# Tuning a minibinder against an archaeal thiamine diphosphokinase

The target is a thiamine diphosphokinase from Archaea, or possibly one domain of it: MARVLIVANGDWPEQFNFKRSFDDYSQIIALDGAANRLIEQGHLPDVIIGDFDSIEPSVLKDCKERGSQIVVDANQEQSDVSKGLIWAHEHHPTSQIYLIGIEIGRYDHHLAGYSALFECQSSAILLLDGWEALRIDSTPREVQVREGGLFSLIPFGTVTGVKLQGCKYPLDNETLSSGTRGVSNKAVGSVITASAQSGDLLLLIER

The starting design is a 64-residue helical minibinder: SLSEEEAKKFVEEMYKILLKNPLTFEETFEYLKEKFGVTTPEEEEEALNLARRAMRKYYRYLNQ

Backbone model:
Amino acid sequence: MARVLIVANGDWPEQFNFKRSFDDYSQIIALDGAANRLIEQGHLPDVIIGDFDSIEPSVLKDCKERGSQIVVDANQEQSDVSKGLIWAHEHHPTSQIYLIGIEIGRYDHHLAGYSALFECQSSAILLLDGWEALRIDSTPREVQVREGGLFSLIPFGTVTGVKLQGCKYPLDNETLSSGTRGVSNKAVGSVITASAQSGDLLLLIER
Amino acid sequence: SLSEEEAKKFVEEMYKILLKNPLTFEETFEYLKEKFGVTTPEEEEEALNLARRAMRKYYRYLNQ
Repeated sequence: MARVLIVANGDWPEQFNFKRSFDDYSQIIALDGAANRLIEQGHLPDVIIGDFDSIEPSVLKDCKERGSQIVVDANQEQSDVSKGLIWAHEHHPTSQIYLIGIEIGRYDHHLAGYSALFECQSSAILLLDGWEALRIDSTPREVQVREGGLFSLIPFGTVTGVKLQGCKYPLDNETLSSGTRGVSNKAVGSVITASAQSGDLLLLIER
Repeated sequence: SLSEEEAKKFVEEMYKILLKNPLTFEETFEYLKEKFGVTTPEEEEEALNLARRAMRKYYRYLNQ
């Protein structure tokens, strides 16, 4: 399965300080000014998406001359992350989408990064320092985990028909509402299985 | 649609050309597109992705 990496204009997980970490991806998509840092670190993006208010003109020109695809999207009603997720899903529907570069230090932007996972049909995985985040829907998802590793389910609103197996606190067809129920669960083996019949459910996994 | 072997050869050949000559991305891509018999829009999009992969490899070499 091909892997697509979306790079937003925020903080990178530490593993992406190593150039080899980018070698696993068949596509690198830069969101606007994220291209500046990618170029500074010696990485040429395949695609640059945005209204280009934060990308340096010289970076944009150099990328275009080197064959990068330039996608203009000036929609003011969507975040850059949502634009990237939607575009990647439409153009790479069979690829696993990964996301890095949501901002950590500004908490509203950080939370918006999680919310954007629910604005696209794709099963995108947000990569953080030592953690991953992904949405859970009605299709049962087997997730590789570290034995004894922490994970949390975070409902955005009301989530019905939650099933969770392979952990200290399993759930069998339960309803979760906004709050802290589902936080700080632990894997009992190397795999957990999760699904939800309806609603927006976030899974956060310690790696 | 390019076979897995043809795709690998496309990337390798583009990378070799970039190392030897100061041709543009577009010039190199058009040459290889013809050489590999790329004719449909679907094949062209696949070939573009392969060409960008070669260019990423070349760019990393320039910035090692």

The site combines charged target side chains (Lys19, Asp23, Asp46, Arg66), nonpolar ones (Ile28, Ile39, Leu44) and accessible backbone at Tyr25 and Gly67. The binder meets it mainly through helix 3.

Every structure and outcome here is a computed prediction, and none comes from measurement. Each variant carries one mutation and is compared with the parent, the best design so far.

## Arginine 52 to asparagine

What happens when arginine 52, in binder helix 3, becomes asparagine?

Result: Predicted binding is much weaker. Arg52 rests against target Asp46 and hydrogen-bonds to the backbone of target Gly67, whereas the variant has no reliable placement. Asparagine probably lacks the reach and charge for this spot.

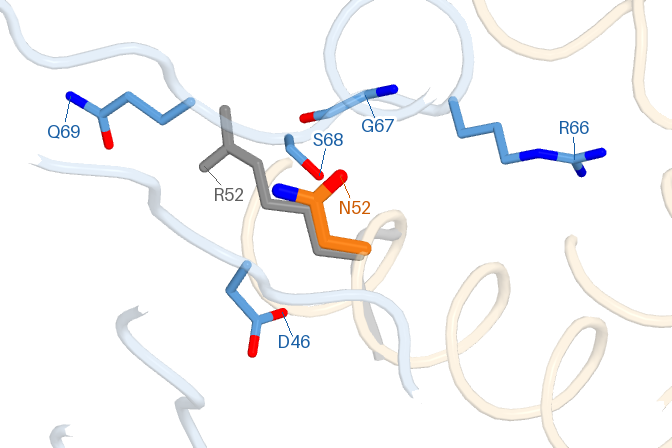
Arginine 52 (gray) to asparagine (orange), overlaid on the parent's pose, with target residues including Asp46 and Gly67 in blue. Throughout, dashed lines are the polar contacts of just the one model drawn; the text follows the consensus of the predictions, so the two can differ.

## Leucine 23 to methionine

How does changing leucine 23 to methionine, in a binder loop, play out?

Result: The modelled interaction gets stronger, and this variant becomes the parent. Neither residue steadily touches the target, but binder Arg56 gains a hydrogen bond to the backbone of target Ser26. Flexible methionine may help indirectly by adjusting how the binder sits.

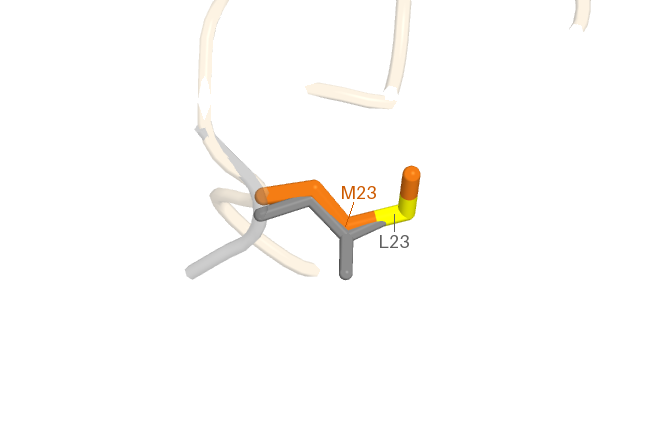
Leucine 23 to methionine, with no target residue close enough to show.

## Glutamine 64 to threonine

What follows from changing glutamine 64, the binder's C-terminal residue, to threonine?

Result: This is a predicted loss, so Gln64 stays. Neither side chain has a lasting target contact, leaving the difference unexplained.

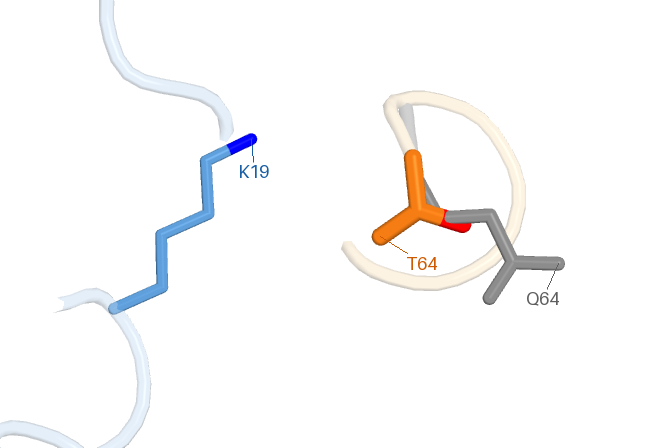
Glutamine 64 to threonine, near target Lys19.

## Arginine 60 to alanine

How does the binder fare with arginine 60, in helix 3, trimmed to alanine?

Result: Predicted binding is about the same, and the parent is kept. Arg60 lies against target Lys19 and forms a salt bridge with target Asp23, while alanine only grazes target Gly42. The bridge apparently adds little overall, as is common where water competes for charges.

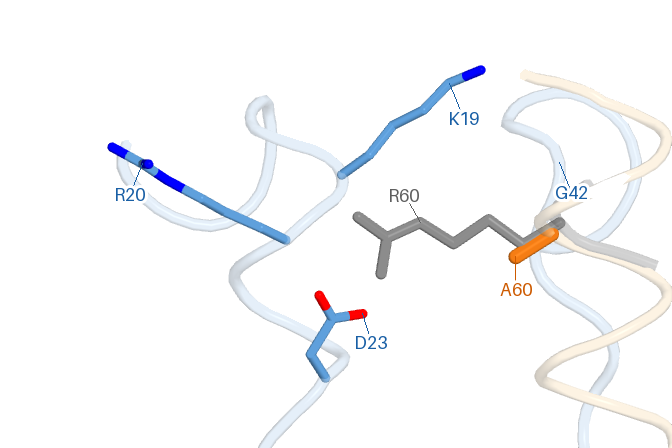
Arginine 60 to alanine, with target Lys19, Asp23 and Gly42.

## Arginine 56 to asparagine

What does changing arginine 56 to asparagine do in binder helix 3?

Result: The variant is far less likely to bind, by the model. Arg56 hydrogen-bonds to the target backbone at Tyr25 and Ser26, touches target Ile28 and forms a salt bridge with target Asp46. Short, neutral asparagine presumably cannot span these partners, and no dependable complex emerges.

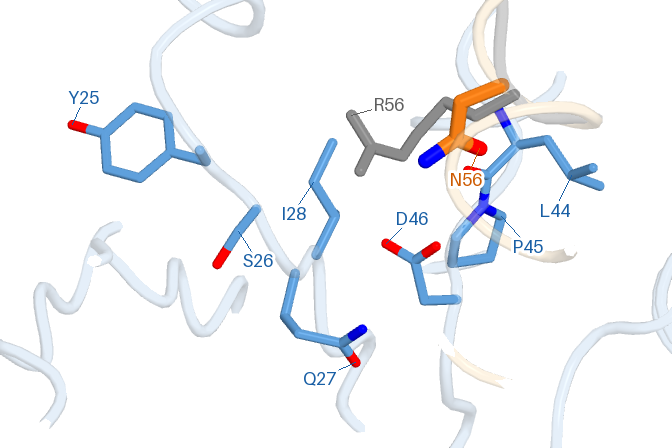
Arginine 56 to asparagine, overlaid on the parent's pose, with target Tyr25, Ser26 and Asp46.

## Arginine 60 to tyrosine

What if binder arginine 60 becomes an aromatic tyrosine?

Result: The mutation is predicted to weaken binding. Tyrosine keeps contact with target Lys19 and adds target His43, but loses the salt bridge. Since alanine loses that bridge harmlessly, the bulky ring is the likelier problem.

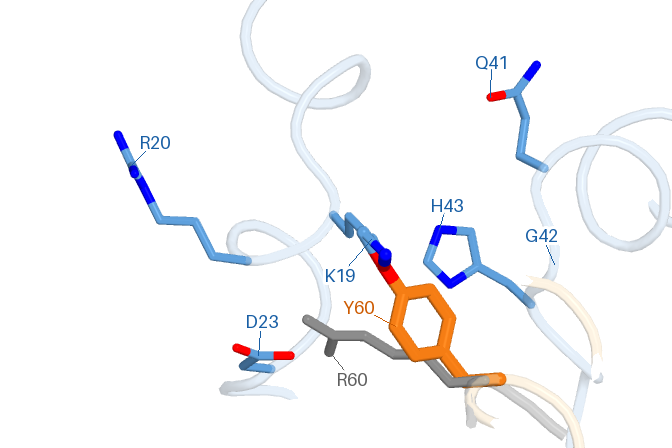
Arginine 60 to tyrosine, with target Lys19, Asp23 and His43.

## Asparagine 49 to serine

What comes of shortening asparagine 49 to serine in binder helix 3?

Result: The predicted loss is large. Both residues hydrogen-bond to target Gln27, so the contacts do not account for it.

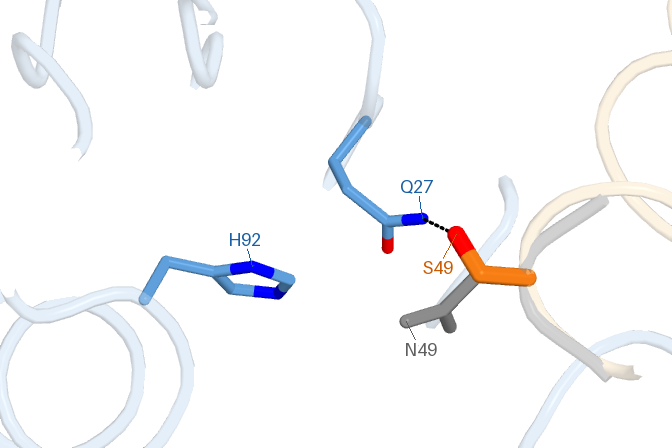
Asparagine 49 to serine, with target Gln27 and His92.

## Arginine 56 to valine

How does the binder respond when arginine 56 becomes valine?

Result: The modelled interaction gets much weaker, with no convincing bound arrangement. Valine might suit target Ile28, but its side chain cannot replace arginine's hydrogen bonds to the target backbone or its salt bridge with target Asp46.

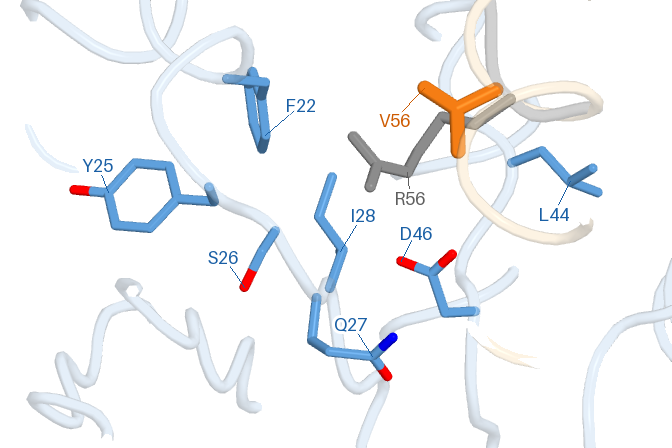
Arginine 56 to valine, overlaid on the parent's pose, with target Ile28, Leu44 and Asp46.

## Isoleucine 17 to threonine

What happens when isoleucine 17, in binder helix 1, becomes threonine?

Result: Predicted binding is stronger, and Thr17 joins Met23 in the parent. Threonine is smaller and more polar, but neither residue consistently meets the target, so any benefit is presumably indirect.

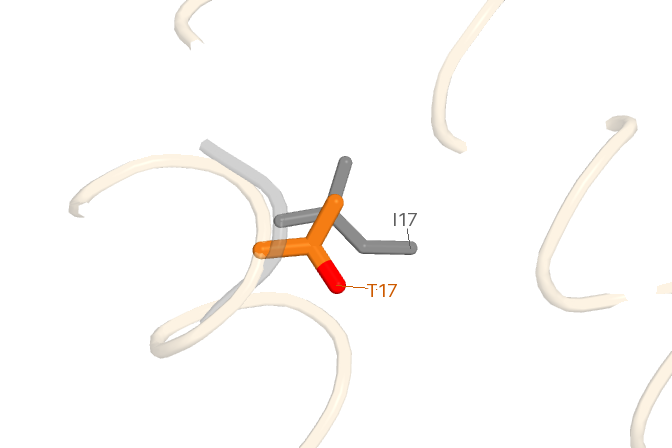
Isoleucine 17 to threonine, with no target residue near enough to draw.

## Arginine 56 to lysine

What is the effect of exchanging binder arginine 56 for lysine?

Result: Predicted binding is far weaker, and the model cannot place the variant with confidence. Positive charge alone seems insufficient. Arginine's broad guanidinium group can engage target Asp46 and the backbone of target Tyr25 and Ser26 together, which lysine's amine probably cannot.

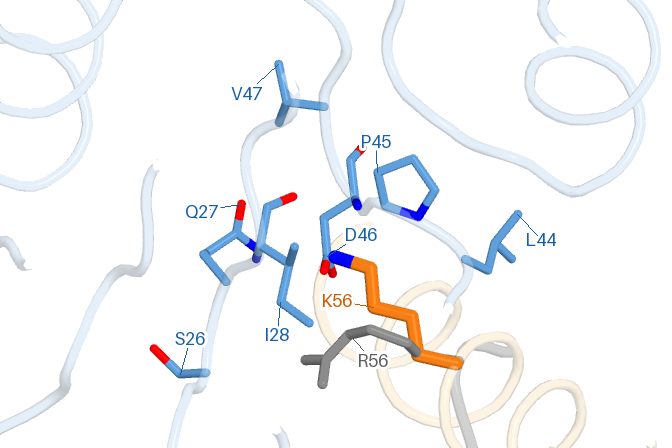
Arginine 56 to lysine, overlaid on the parent's pose, with target Ser26, Ile28 and Asp46.

## Arginine 52 to leucine

What if binder arginine 52 becomes a nonpolar leucine?

Result: A large predicted loss follows, and the bound position becomes uncertain. Arg52 touches target Asp46 and Gln69 and hydrogen-bonds to the backbone of target Gly67. Leucine offers bulk without a side-chain donor, apparently a poor match for this polar patch.

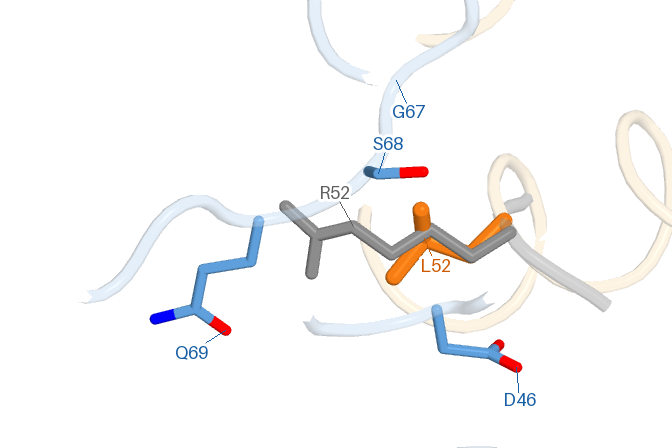
Arginine 52 to leucine, overlaid on the parent's pose, with target Asp46, Gly67 and Gln69.

## Proline 22 to glutamate

How does changing proline 22 to glutamate, in a binder loop, turn out?

Result: The variant is less likely to bind, by the model. Neither residue holds a target contact. Removing proline may loosen the loop, though the contacts cannot confirm this.

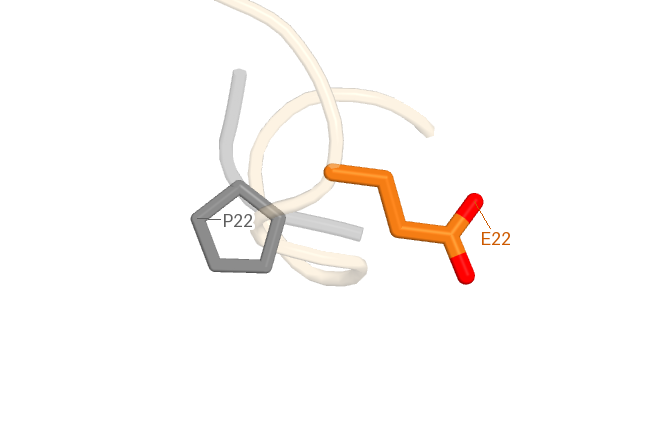
Proline 22 to glutamate, with no target residue within drawing range.

## Phenylalanine 25 to asparagine

What follows when phenylalanine 25, in binder helix 2, becomes asparagine?

Result: The mutation is predicted to weaken binding sharply. The ring lies against target Arg66 and Gly67, and without it no trustworthy pose appears. Small, polar asparagine probably cannot supply the same broad packing surface.

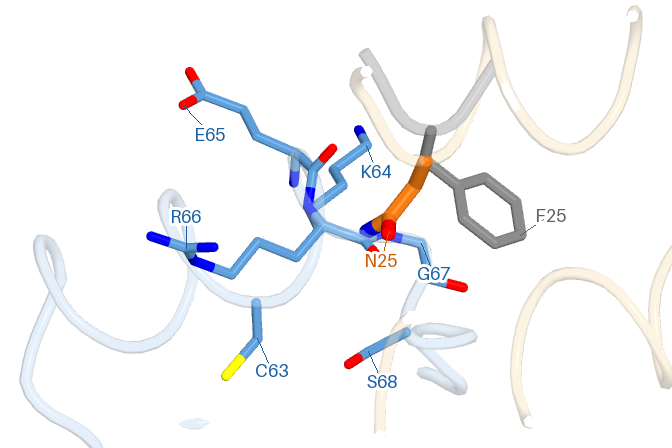
Phenylalanine 25 to asparagine, overlaid on the parent's pose, with target Arg66 and Gly67.

## Phenylalanine 29 to leucine

What comes of changing phenylalanine 29 to leucine, also in binder helix 2?

Result: The predicted gain is large, and Leu29 is carried forward. Neither residue steadily touches the target, yet contacts shift elsewhere. Binder Glu4 now meets target Met1 and Ala2. Meanwhile, binder Asn49 loses its hydrogen bond to target Gln27, and binder Met55 leaves target Leu44 and Arg66. The smaller side chain may let the helices settle differently.

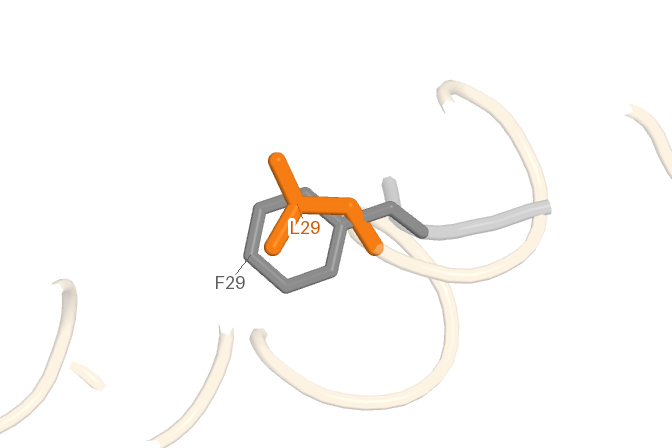
Phenylalanine 29 to leucine, with no target residue close enough to appear.

## Arginine 52 to threonine

How does the binder fare when arginine 52 becomes threonine?

Result: The modelled interaction gets far weaker, leaving no well-defined complex. Arg52 fits against target Asp46, Gly67 and Gln69. Threonine can donate a hydrogen bond but, like asparagine, is probably too short to make arginine's bond to the target backbone.

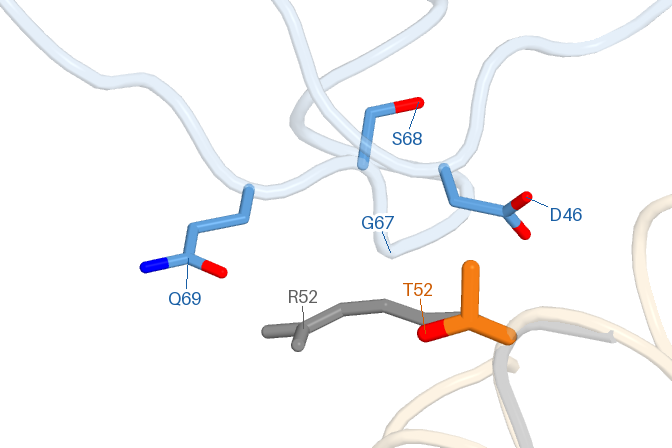
Arginine 52 to threonine, overlaid on the parent's pose, with target Asp46, Gly67 and Gln69.

## Arginine 56 to leucine

What does replacing binder arginine 56 with leucine do?

Result: By the model, the variant is much less likely to bind, and its placement is unreliable. Arg56 touches nonpolar target Ile28 and Leu44, which could suit leucine. However, the backbone hydrogen bonds and the salt bridge to target Asp46 appear necessary too.

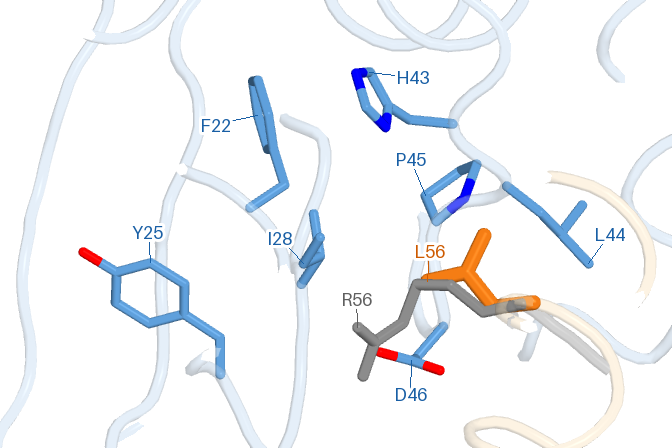
Arginine 56 to leucine, overlaid on the parent's pose, with target Ile28, Leu44 and Asp46.

## Tyrosine 59 to arginine

What happens when tyrosine 59, in binder helix 3, becomes arginine?

Result: Predicted binding is much weaker. Tyr59 nestles among target Ile39, Gly42, His43, Leu44 and Arg66, while the variant finds no secure position. Arginine probably fills this partly nonpolar space poorly and may repel target Arg66.

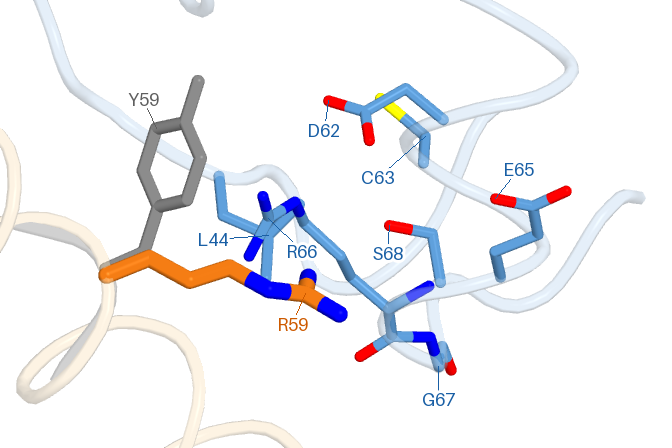
Tyrosine 59 to arginine, overlaid on the parent's pose, with target Leu44, Asp62 and Arg66.

## Glutamate 4 to lysine

What is the effect of switching glutamate 4 to lysine in binder helix 1?

Result: This is a large predicted loss, so Glu4 stays. Glutamate rests against target Met1 and Ala2, whereas lysine only brushes Met1. Positive charge may be unwelcome near the target's amino terminus, although the parent shows no salt bridge there.

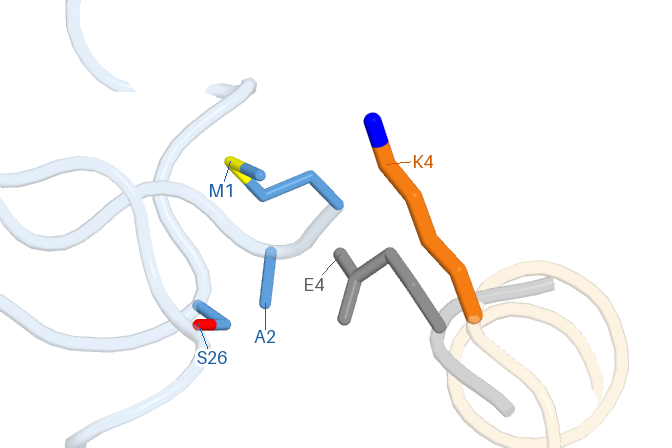
Glutamate 4 to lysine, with target Met1, Ala2 and Ser26.

## The resulting design

The best design combines leucine 23 to methionine, isoleucine 17 to threonine and phenylalanine 29 to leucine. Its predicted binding is far stronger than the starting design's, and its interface is modelled with confidence.

Its sequence is: SLSEEEAKKFVEEMYKTLLKNPMTFEETLEYLKEKFGVTTPEEEEEALNLARRAMRKYYRYLNQ

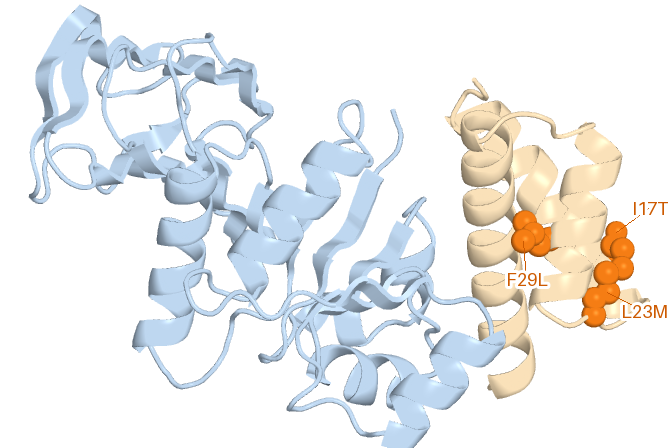
The final complex, with the target pale blue, the binder pale orange and side chains that differ from the start as orange spheres.

## What this target wants from a binder

The predictions favor arginine at binder positions 52 and 56, where it reaches both target Asp46 and the target backbone. Every replacement tried brings a large predicted loss, even lysine at 56.

They also favor aromatic rings at binder positions 25 and 59, against target Arg66 and its surroundings, along with glutamate at 4. Asparagine is preferred to serine at binder position 49, though its hydrogen bond is absent from the final complex. Each of these preferences rests on a single substitution. Binder position 60 accepts alanine despite losing a salt bridge.

Away from the interface, the predictions favor Thr17, Met23 and Leu29 in the binder, suggesting that residues without direct contacts can tune the fit. They argue against shortening the central arginines, removing binder Pro22, or giving the binder tyrosine at 60, threonine at 64 or positive charge at 4 or 59.